# Reading the interface of a minibinder for a DUF29 protein

The starting design is a helical minibinder of 91 residues, set against a DUF29 domain-containing protein from Pseudanabaena.

Target sequence: MSEKSLYDRDFTAWAKLTTQQLKDKNFEHLDLENLIDEVESLIYEQKKWIRESLIKILTYAMKRLYLDIPERFHDWELYILRGQQQLESDVSDNASILEYWDELFDNAWKIVLIRLEYDFKTDEEFDRHPYPKTWQLSKDFEFLVTDDFFKK

Starting binder sequence: SYERAIRRAFKELRKNHDFDKDEKEIADILELLVSDIDIDLSEDEMKELVDYIFKAMVKSEEFREALKSDDYGKAMELFQKFLDEFLRFLR

A model of the two together, with the target as the first chain:
């Protein structure tokens, strides 16, 4: 009784077979479901990279805007800049990915809130400033890659 | 690969065709949380993790209340608790 496809048993063998079937235009036995899944994974990976860049920008922008720790400002601004450079790189020659921008922003924002709450506990003697649970500035891609959008 | 394991686990989870609105939201946030951590799991182990934690989150009134109130600190705390419980089963 067959229980696992070649895709699950031996991914490299599956990829080699699938490639040869495509080269030969032999579609009759093509594993279409897994092939579609692998092509979709390219978009999934692009979304992940964009989301990671956006999380970096938003996390450090929130810290820069709402945590009064001036000795950290330069480092936070540097991290924002690095995130912006990565985001611009991820979108370069990839403009169609911006069709997912609202989804990517909303998902990134949820992670930012989690990281702010969990990973970076404020110093309780200086820094119990509340921060907003909603993003207070423009969500637009063009705005978020603007130098110093978070103010000086 | 790790990314393939995540993607396939959540595709299988979503084949459940009776998700209500809350369950869909829980699945979406769980995928984000799992994607944000670095766990070295096989594809089969990832499927088990995803199934275990999803069920725990759906059963948890505390988790659902945390999401509704945007209390992501509490949501993360509960996720970590469920993750730790699962990892103890693997050991």
């Amino acid at each position: 009784m067959s229980e696992k496809s070649l895709y699950d048993r031996d991914f490299t063998a599956w990829a080699k077979l699938t490639t040869q079937q495509l080269k030969d235009k032999n579609f009759e036995h093509l594993d279409l479901e897994n092939l579609i899944d692998e092509v979709e994974s390219l978009i999934y990976e692009q979304k992940k990279w964009i989301r990671e860049s956006l999380i970096k920008i938003l996390t450090y922008a929130m810290k820069r805007l709402y945590l009064d720790i001036p000795e950290r400002f330069h480092d936070w601004e540097l991290y924002i800049l690095r995130g912006q450079q990565q985001l611009e790189s991820d979108v370069s020659d990839n403009a169609s990915i911006l069709e997912y921008w609202d989804e990517l922003f909303d998902n990134a924002w949820k992670i930012v809130l989690i990281r702010l709450e969990y990973d970076f506990k404020t110093d309780e003697e200086f820094d119990r400033h509340p921060y907003p649970k909603t993003w207070q500035l423009s969500k637009d891609f063009e705005f978020l890659v603007t130098d110093d959008f978070f103010k000086k | 690969s790790y990314e393939r394991a995540i993607r396939r686990a959540f595709k299988e989870l979503r084949k459940n065709h009776d998700f209500d609105k809350d369950e869909k939201e829980i699945a979406d946030i769980l995928e984000l949380l799992v994607s944000d951590i670095d766990i070295d799991l096989s594809e089969d182990e990832m499927k088990e993790l995803v199934d275990y934690i999803f069920k725990a989150m759906v059963k948890s009134e505390e988790f659902r209340e945390a999401l509704k109130s945007d209390d992501y600190g509490k949501a993360m705390e509960l996720f970590q608790k469920f993750l730790d419980e699962f990892l103890r089963f693997l050991r």

The binder's first helix lies along the target's acidic stretch around Asp37 and Glu38. Its second helix reaches target Tyr44, Arg51, Ile111 and Arg115, and its fifth rests against target Ile114. All structures here are modeled, and every binding effect is a prediction drawn from them rather than a measurement. Each round mutates the best design so far, called the template.

## 1. Arg7 to Tyr

Binder Arg7 forms salt bridges with target Asp37 and Glu38 and lies against Ser41 and Tyr44. Is the predicted effect of tyrosine here positive, negative or null?

Positive, and this variant becomes the template. The ring lies against target Asp37, Glu40, Ser41 and Tyr44 and hydrogen-bonds to Glu40, while binder Arg4 picks up the bridge to Glu38. A broad ring with a polar tip probably suits this partly aromatic, partly acidic surface.

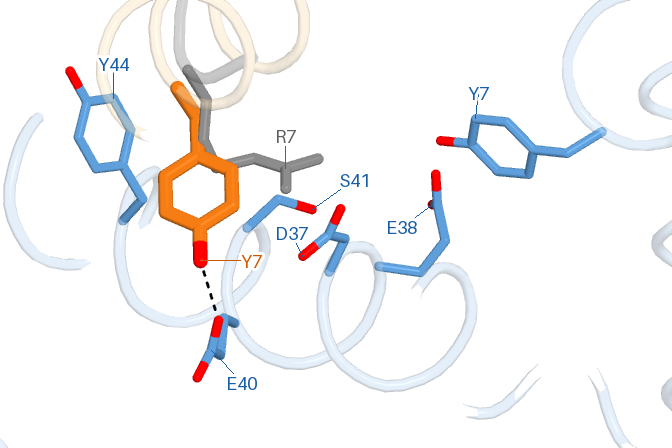
Binder Arg7 to Tyr beside target Asp37, Glu38, Glu40, Ser41 and Tyr44, with the old side chain gray, the new one orange and target residues blue. Here and below, any dashes link polar atoms that lie close in one sampled model; the discussion ignores those that don't recur across predictions.

## 2. Arg8 to Lys

Binder Arg8 touches target Tyr7, hydrogen-bonds to Asn34 and pairs with Asp37. Does lysine compromise predicted binding?

No, it roughly matches the template, which stays. Lysine only grazes those residues, suggesting that the arginine's contacts add little.

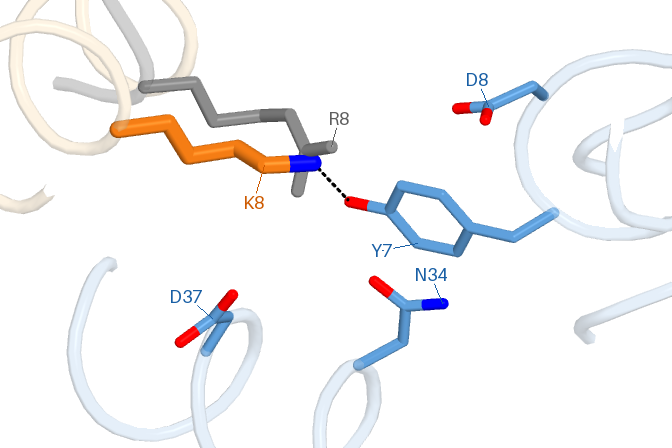
Binder Arg8 to Lys near target Tyr7, Asn34 and Asp37.

## 3. Arg8 to Lys, His17 to Asn and Ser35 to Gln

Binder Arg8 still engages target Tyr7, Asn34 and Asp37. Binder His17 sits in a loop without lasting target contact, and Ser35 makes a backbone hydrogen bond with target Lys48. Would this triple mutant improve our predicted hit?

Yes, and all three mutations carry forward. Gln35 keeps the backbone bond, leans on target Tyr44 and hydrogen-bonds to Arg51. Lys8 bonds to target Asn34 and Asp37, while Asn17 stays uninvolved. Glutamine's longer reach is a plausible explanation, since Lys8 alone was neutral, but its share is not isolated.

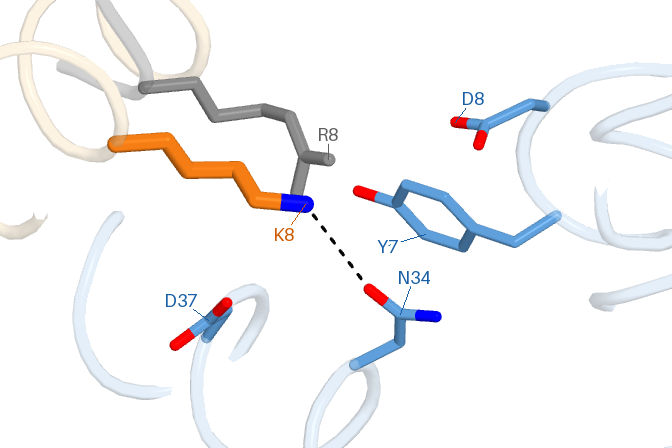
Binder Arg8 to Lys with target Tyr7, Asp8, Asn34 and Asp37.

## 4. Lys11 to Glu and Tyr72 to Leu

Binder Lys11 bridges target Asp37 and Glu40, and binder Tyr72 covers target Lys110, Leu113 and Ile114. Which way do these mutations move predicted affinity, if at all?

Down, so the template stands. Glu11 puts a negative charge beside its predecessor's acidic partners, and Leu72 keeps target Leu113 and Ile114 but loses Lys110. Repulsion, reduced coverage or both could be responsible.

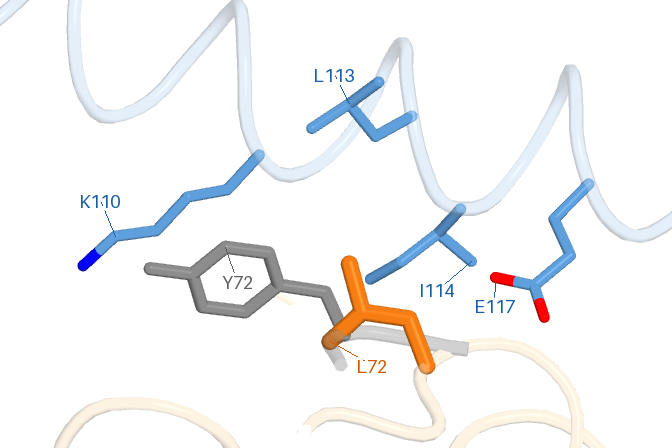
Binder Tyr72 to Leu against target Lys110, Leu113 and Ile114.

## 5. Lys11 to Gly and Met76 to Asn

Binder Lys11 again starts out paired with target Asp37 and Glu40, while binder Met76 rests on target Ile114. Is binding expected to suffer?

No, it is predicted to improve, and both mutations enter the template. Gly11 gives up the salt bridges, and Asn76 still touches target Ile114. The contacts do not explain the gain, and neither mutation can be credited separately.

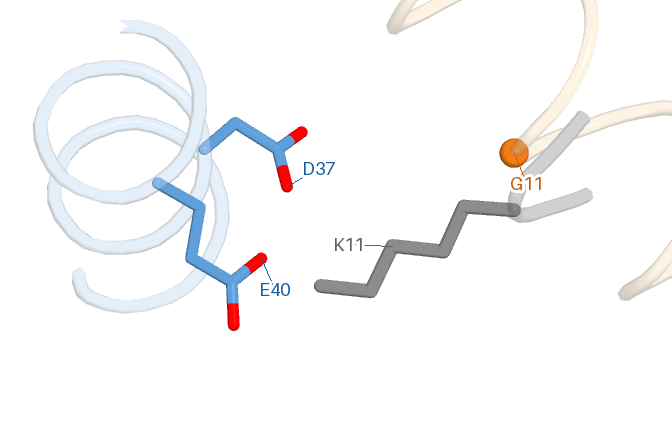
Binder Lys11 to Gly opposite target Asp37 and Glu40.

## 6. Tyr7 to Gly

Binder Tyr7 hydrogen-bonds to target Glu40 and lies against Ser41 and Tyr44. Would glycine give us a better predicted hit?

No, it is a large setback, and the template is kept. Glycine makes no lasting contact, and binder Ile6 also loses touch with target Tyr44. The ring appears to anchor the first helix, which glycine's flexibility may loosen further.

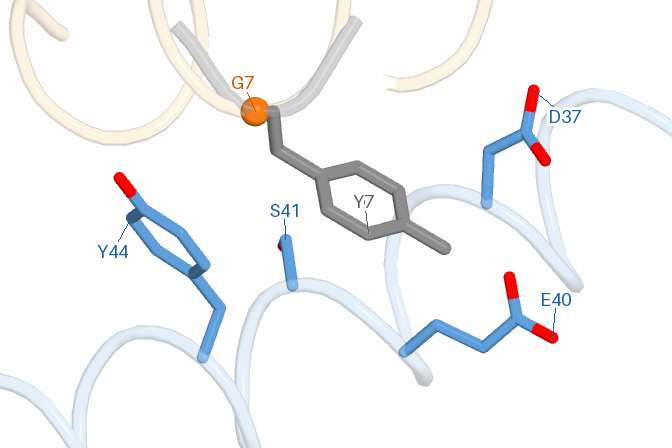
Binder Tyr7 to Gly facing target Asp37, Glu40, Ser41 and Tyr44.

## 7. Lys8 to Val and Gln35 to Met

Binder Lys8 now hydrogen-bonds to target Tyr7, while binder Gln35 hydrogen-bonds to target Tyr44 and touches Arg51. Is the modeled effect on affinity positive, negative or null?

Negative, and neither mutation is kept. Val8 just brushes target Asp37. Met35 stays against target Tyr44 but loses the hydrogen bond and the Arg51 contact. Both mutations remove polar groups from a polar surface, so either may be costly.

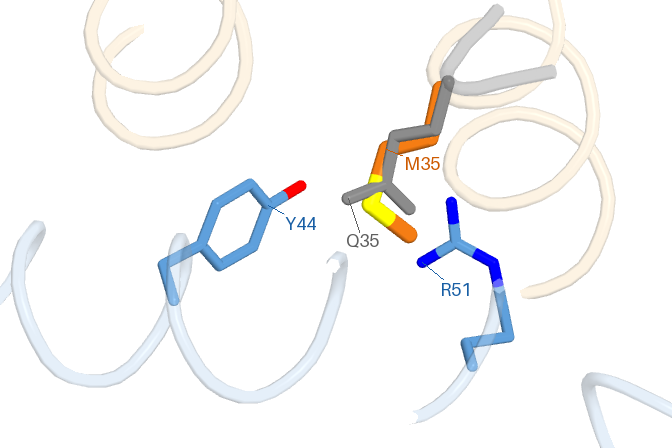
Binder Gln35 to Met near target Tyr44 and Arg51.

## 8. Glu3 to Lys

Binder Glu3 forms a salt bridge with target Lys48 but also sits close to the like-charged Glu45. Does reversing its charge compromise predicted binding?

Yes, so Glu3 stays. Lysine touches both target residues without forming a salt bridge, and binder Ser1 loses its hydrogen bond to target Glu45. Pairing with Lys48 seems to matter more than avoiding Glu45.

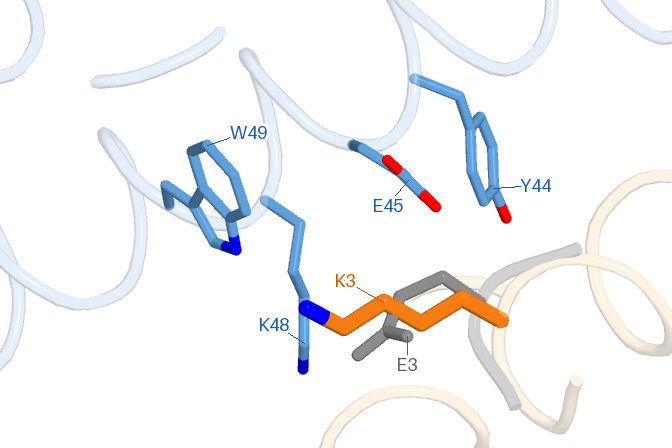
Binder Glu3 to Lys among target Tyr44, Glu45, Lys48 and Trp49.

## 9. Gln35 to Trp

Binder Gln35 touches target Tyr44 and Arg51, with a hydrogen bond to the former. Would swapping in tryptophan improve our hit in the model?

No, it is a setback, and the template is unchanged. Tryptophan keeps the bond to target Tyr44 and touches Lys48 instead of Arg51. That bond is evidently not enough, and a slim polar side chain may fit here more easily than a bulky ring.

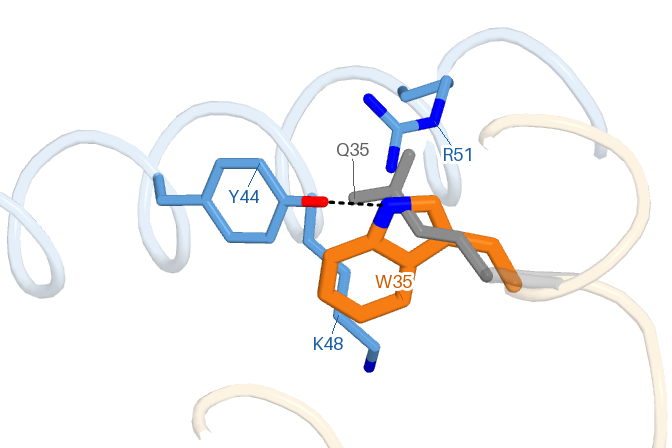
Binder Gln35 to Trp beside target Tyr44, Lys48 and Arg51.

## 10. Gly11 to Lys and Gly73 to Pro

Binder Gly11 has no lasting target contact, and binder Gly73, in the fifth helix, skims target Ile114 and Glu117. What do these mutations do to predicted affinity?

They raise it, and both join the template. Lys11 restores the bridges to target Asp37 and Glu40, and Pro73 settles against target Glu117. Proline may also steady the start of its helix. Either could supply the gain, especially as round 5 improved without the lysine.

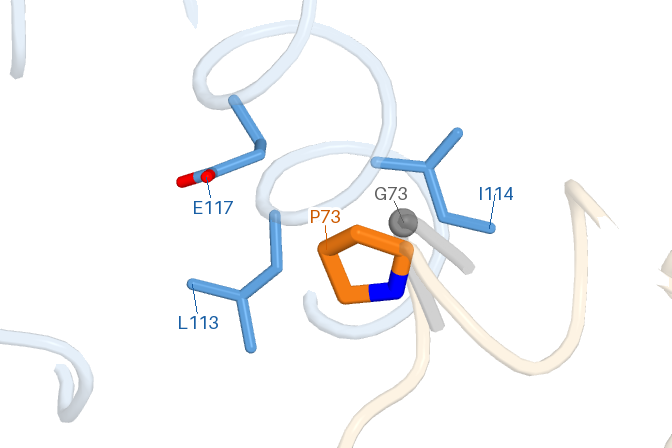
Binder Gly73 to Pro near target Leu113, Ile114 and Glu117.

## 11. Glu3 to Arg, Arg4 to Glu and Tyr72 to Ala

Binder Glu3 pairs with target Lys48, binder Arg4 bonds to target Tyr7 and Glu38, and binder Tyr72 covers target Lys110 and Ile114. Do these mutations compromise modeled binding?

Yes, severely, and the template holds. The binder can no longer be placed reliably, so there are no new contacts to read. The charge reversals probably set like charges face to face while alanine strips away a broad contact, but their costs cannot be separated.

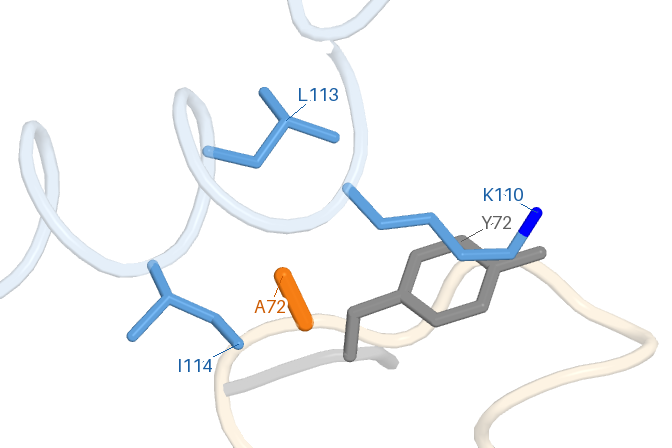
Binder Tyr72 to Ala with target Lys110, Leu113 and Ile114.

## 12. Ile29 to Phe

Binder Ile29, in the second helix, only grazes target Lys110. Would phenylalanine improve our predicted hit?

No, it is a lateral change and is not adopted. The ring merely brushes target Lys110 and Ile114, so this position probably lies too near the rim for extra bulk to help.

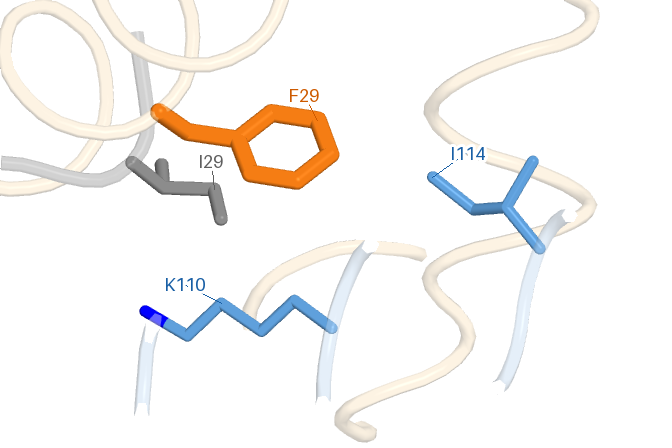
Binder Ile29 to Phe near target Lys110 and Ile114.

## 13. Glu3 to Asp and Leu78 to Phe

Binder Glu3 bridges to target Lys48, while binder Leu78 has no lasting contact with the target. Is the predicted effect positive, negative or null?

About null, leaving the template in place. Asp3 keeps the salt bridge, though close to target Glu45, and Phe78 stays out of the interface. Preserving the charge pair plausibly preserves the outcome.

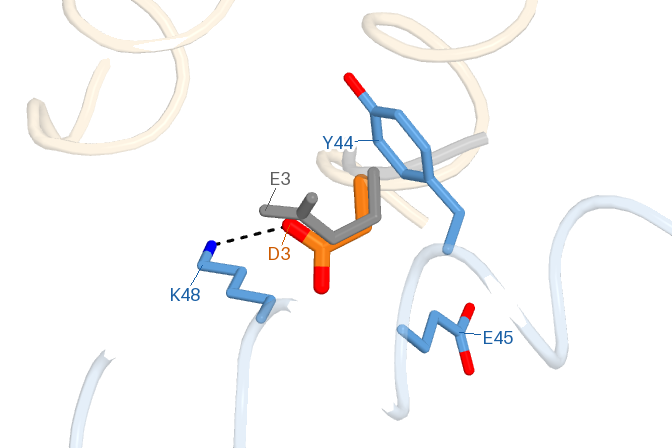
Binder Glu3 to Asp beside target Tyr44, Glu45 and Lys48.

## 14. Glu3 to Ser, Lys8 to Ile and Pro73 to Arg

Binder Glu3 pairs with target Lys48, binder Lys8 now only skims target Tyr7, Asn34 and Asp37, and binder Pro73 rests on target Glu117. Is predicted binding compromised?

Yes, and none of the mutations is kept. Ser3 loses the salt bridge, Ile8 touches target Asp37, and Arg73 contacts target Glu117 but approaches the like-charged Lys121. The lost bridge and the new repulsion are both plausible causes.

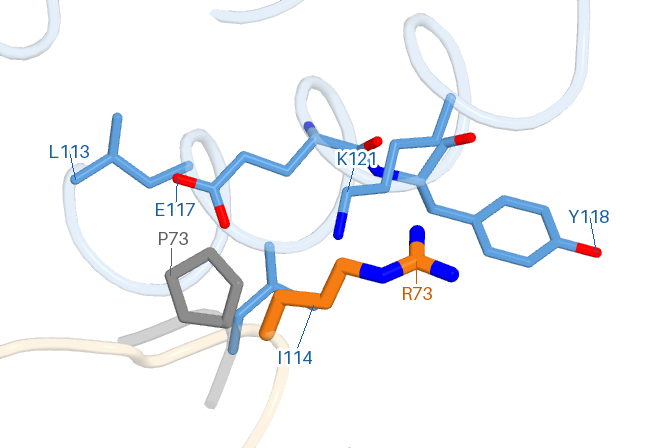
Binder Pro73 to Arg near target Ile114, Glu117, Tyr118 and Lys121.

## 15. Glu3 to Asp

Binder Glu3, the partner of target Lys48, is now shortened on its own. Would this variant make a better predicted hit?

No, it is a sideways step, and glutamate remains. Aspartate again bridges to target Lys48 while sitting near Glu45, suggesting that charge matters more than length here.

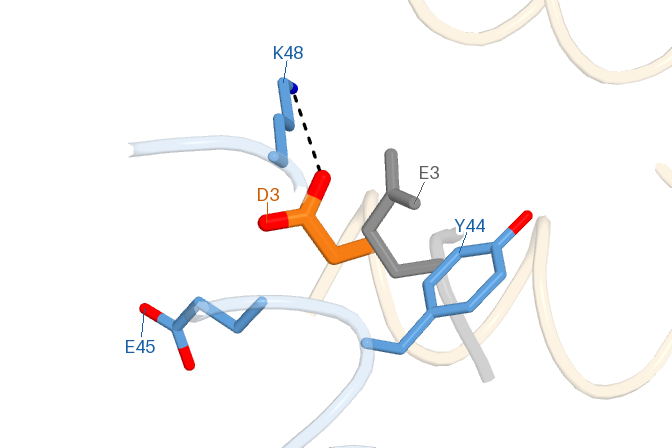
Binder Glu3 to Asp with target Tyr44, Glu45 and Lys48.

## 16. Glu3 to Met, Tyr7 to Phe and Pro73 to Lys

Binder Glu3 pairs with target Lys48, binder Tyr7 hydrogen-bonds to target Glu40, and binder Pro73 touches target Glu117. Does predicted affinity rise, fall or hold?

It falls, and the template is retained. Met3 touches target Tyr44, Glu45 and Lys48 without a salt bridge. Phe7 keeps the ring contacts but loses the hydrogen bond, and Lys73 gains a bridge to target Glu117. That bridge apparently cannot offset the losses, whose separate costs are unknown.

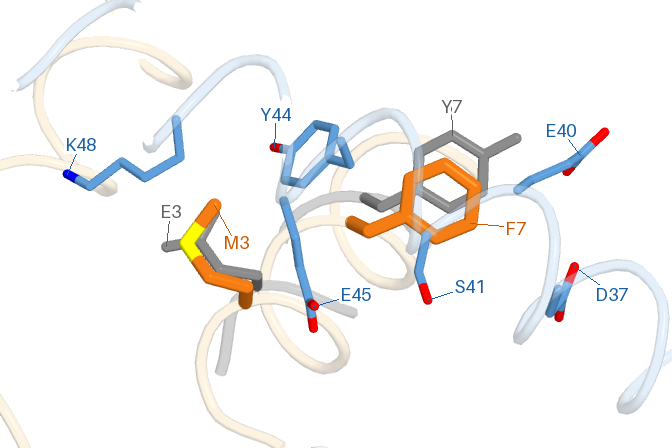
Binder Tyr7 to Phe and Glu3 to Met along target Asp37, Glu40, Ser41, Tyr44, Glu45 and Lys48.

## What the predictions favor

The best design is the template from round 10, predicted to bind far better than the start and with a confidently modeled interface. It carries Arg7 to Tyr, Arg8 to Lys, His17 to Asn, Ser35 to Gln, Gly73 to Pro and Met76 to Asn.

Final binder sequence: SYERAIYKAFKELRKNNDFDKDEKEIADILELLVQDIDIDLSEDEMKELVDYIFKAMVKSEEFREALKSDDYPKANELFQKFLDEFLRFLR

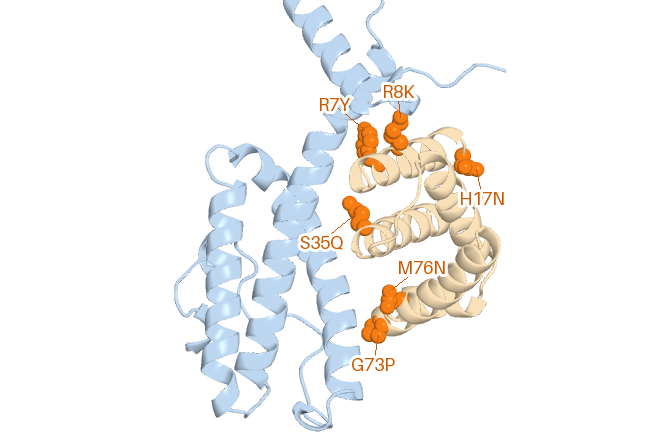
The final complex, with the target pale blue, the binder pale orange and side chains that differ from the start as orange spheres.

The predictions most clearly favor tyrosine at binder position 7, lying against target Ser41 and Tyr44 and bonding to Glu40. They also favor an acid at position 3 for target Lys48, and glutamine at 35 beside target Tyr44. With less certainty, they support positive charges at binder positions 4 and 11, facing target Glu38, Asp37 and Glu40.

On the neighboring target helix, binder Leu32 and Asp36 hold Ile111 and Arg115, though neither was varied. Binder Tyr72 and Asn76 cover target Ile114 and Pro73 meets Glu117, but these positions were changed only alongside others.

The predictions argue against glycine at binder position 7, lysine at 3 and tryptophan at 35. Combined mutations also caution against shrinking Tyr72 or placing acids opposite the target's acidic stretch.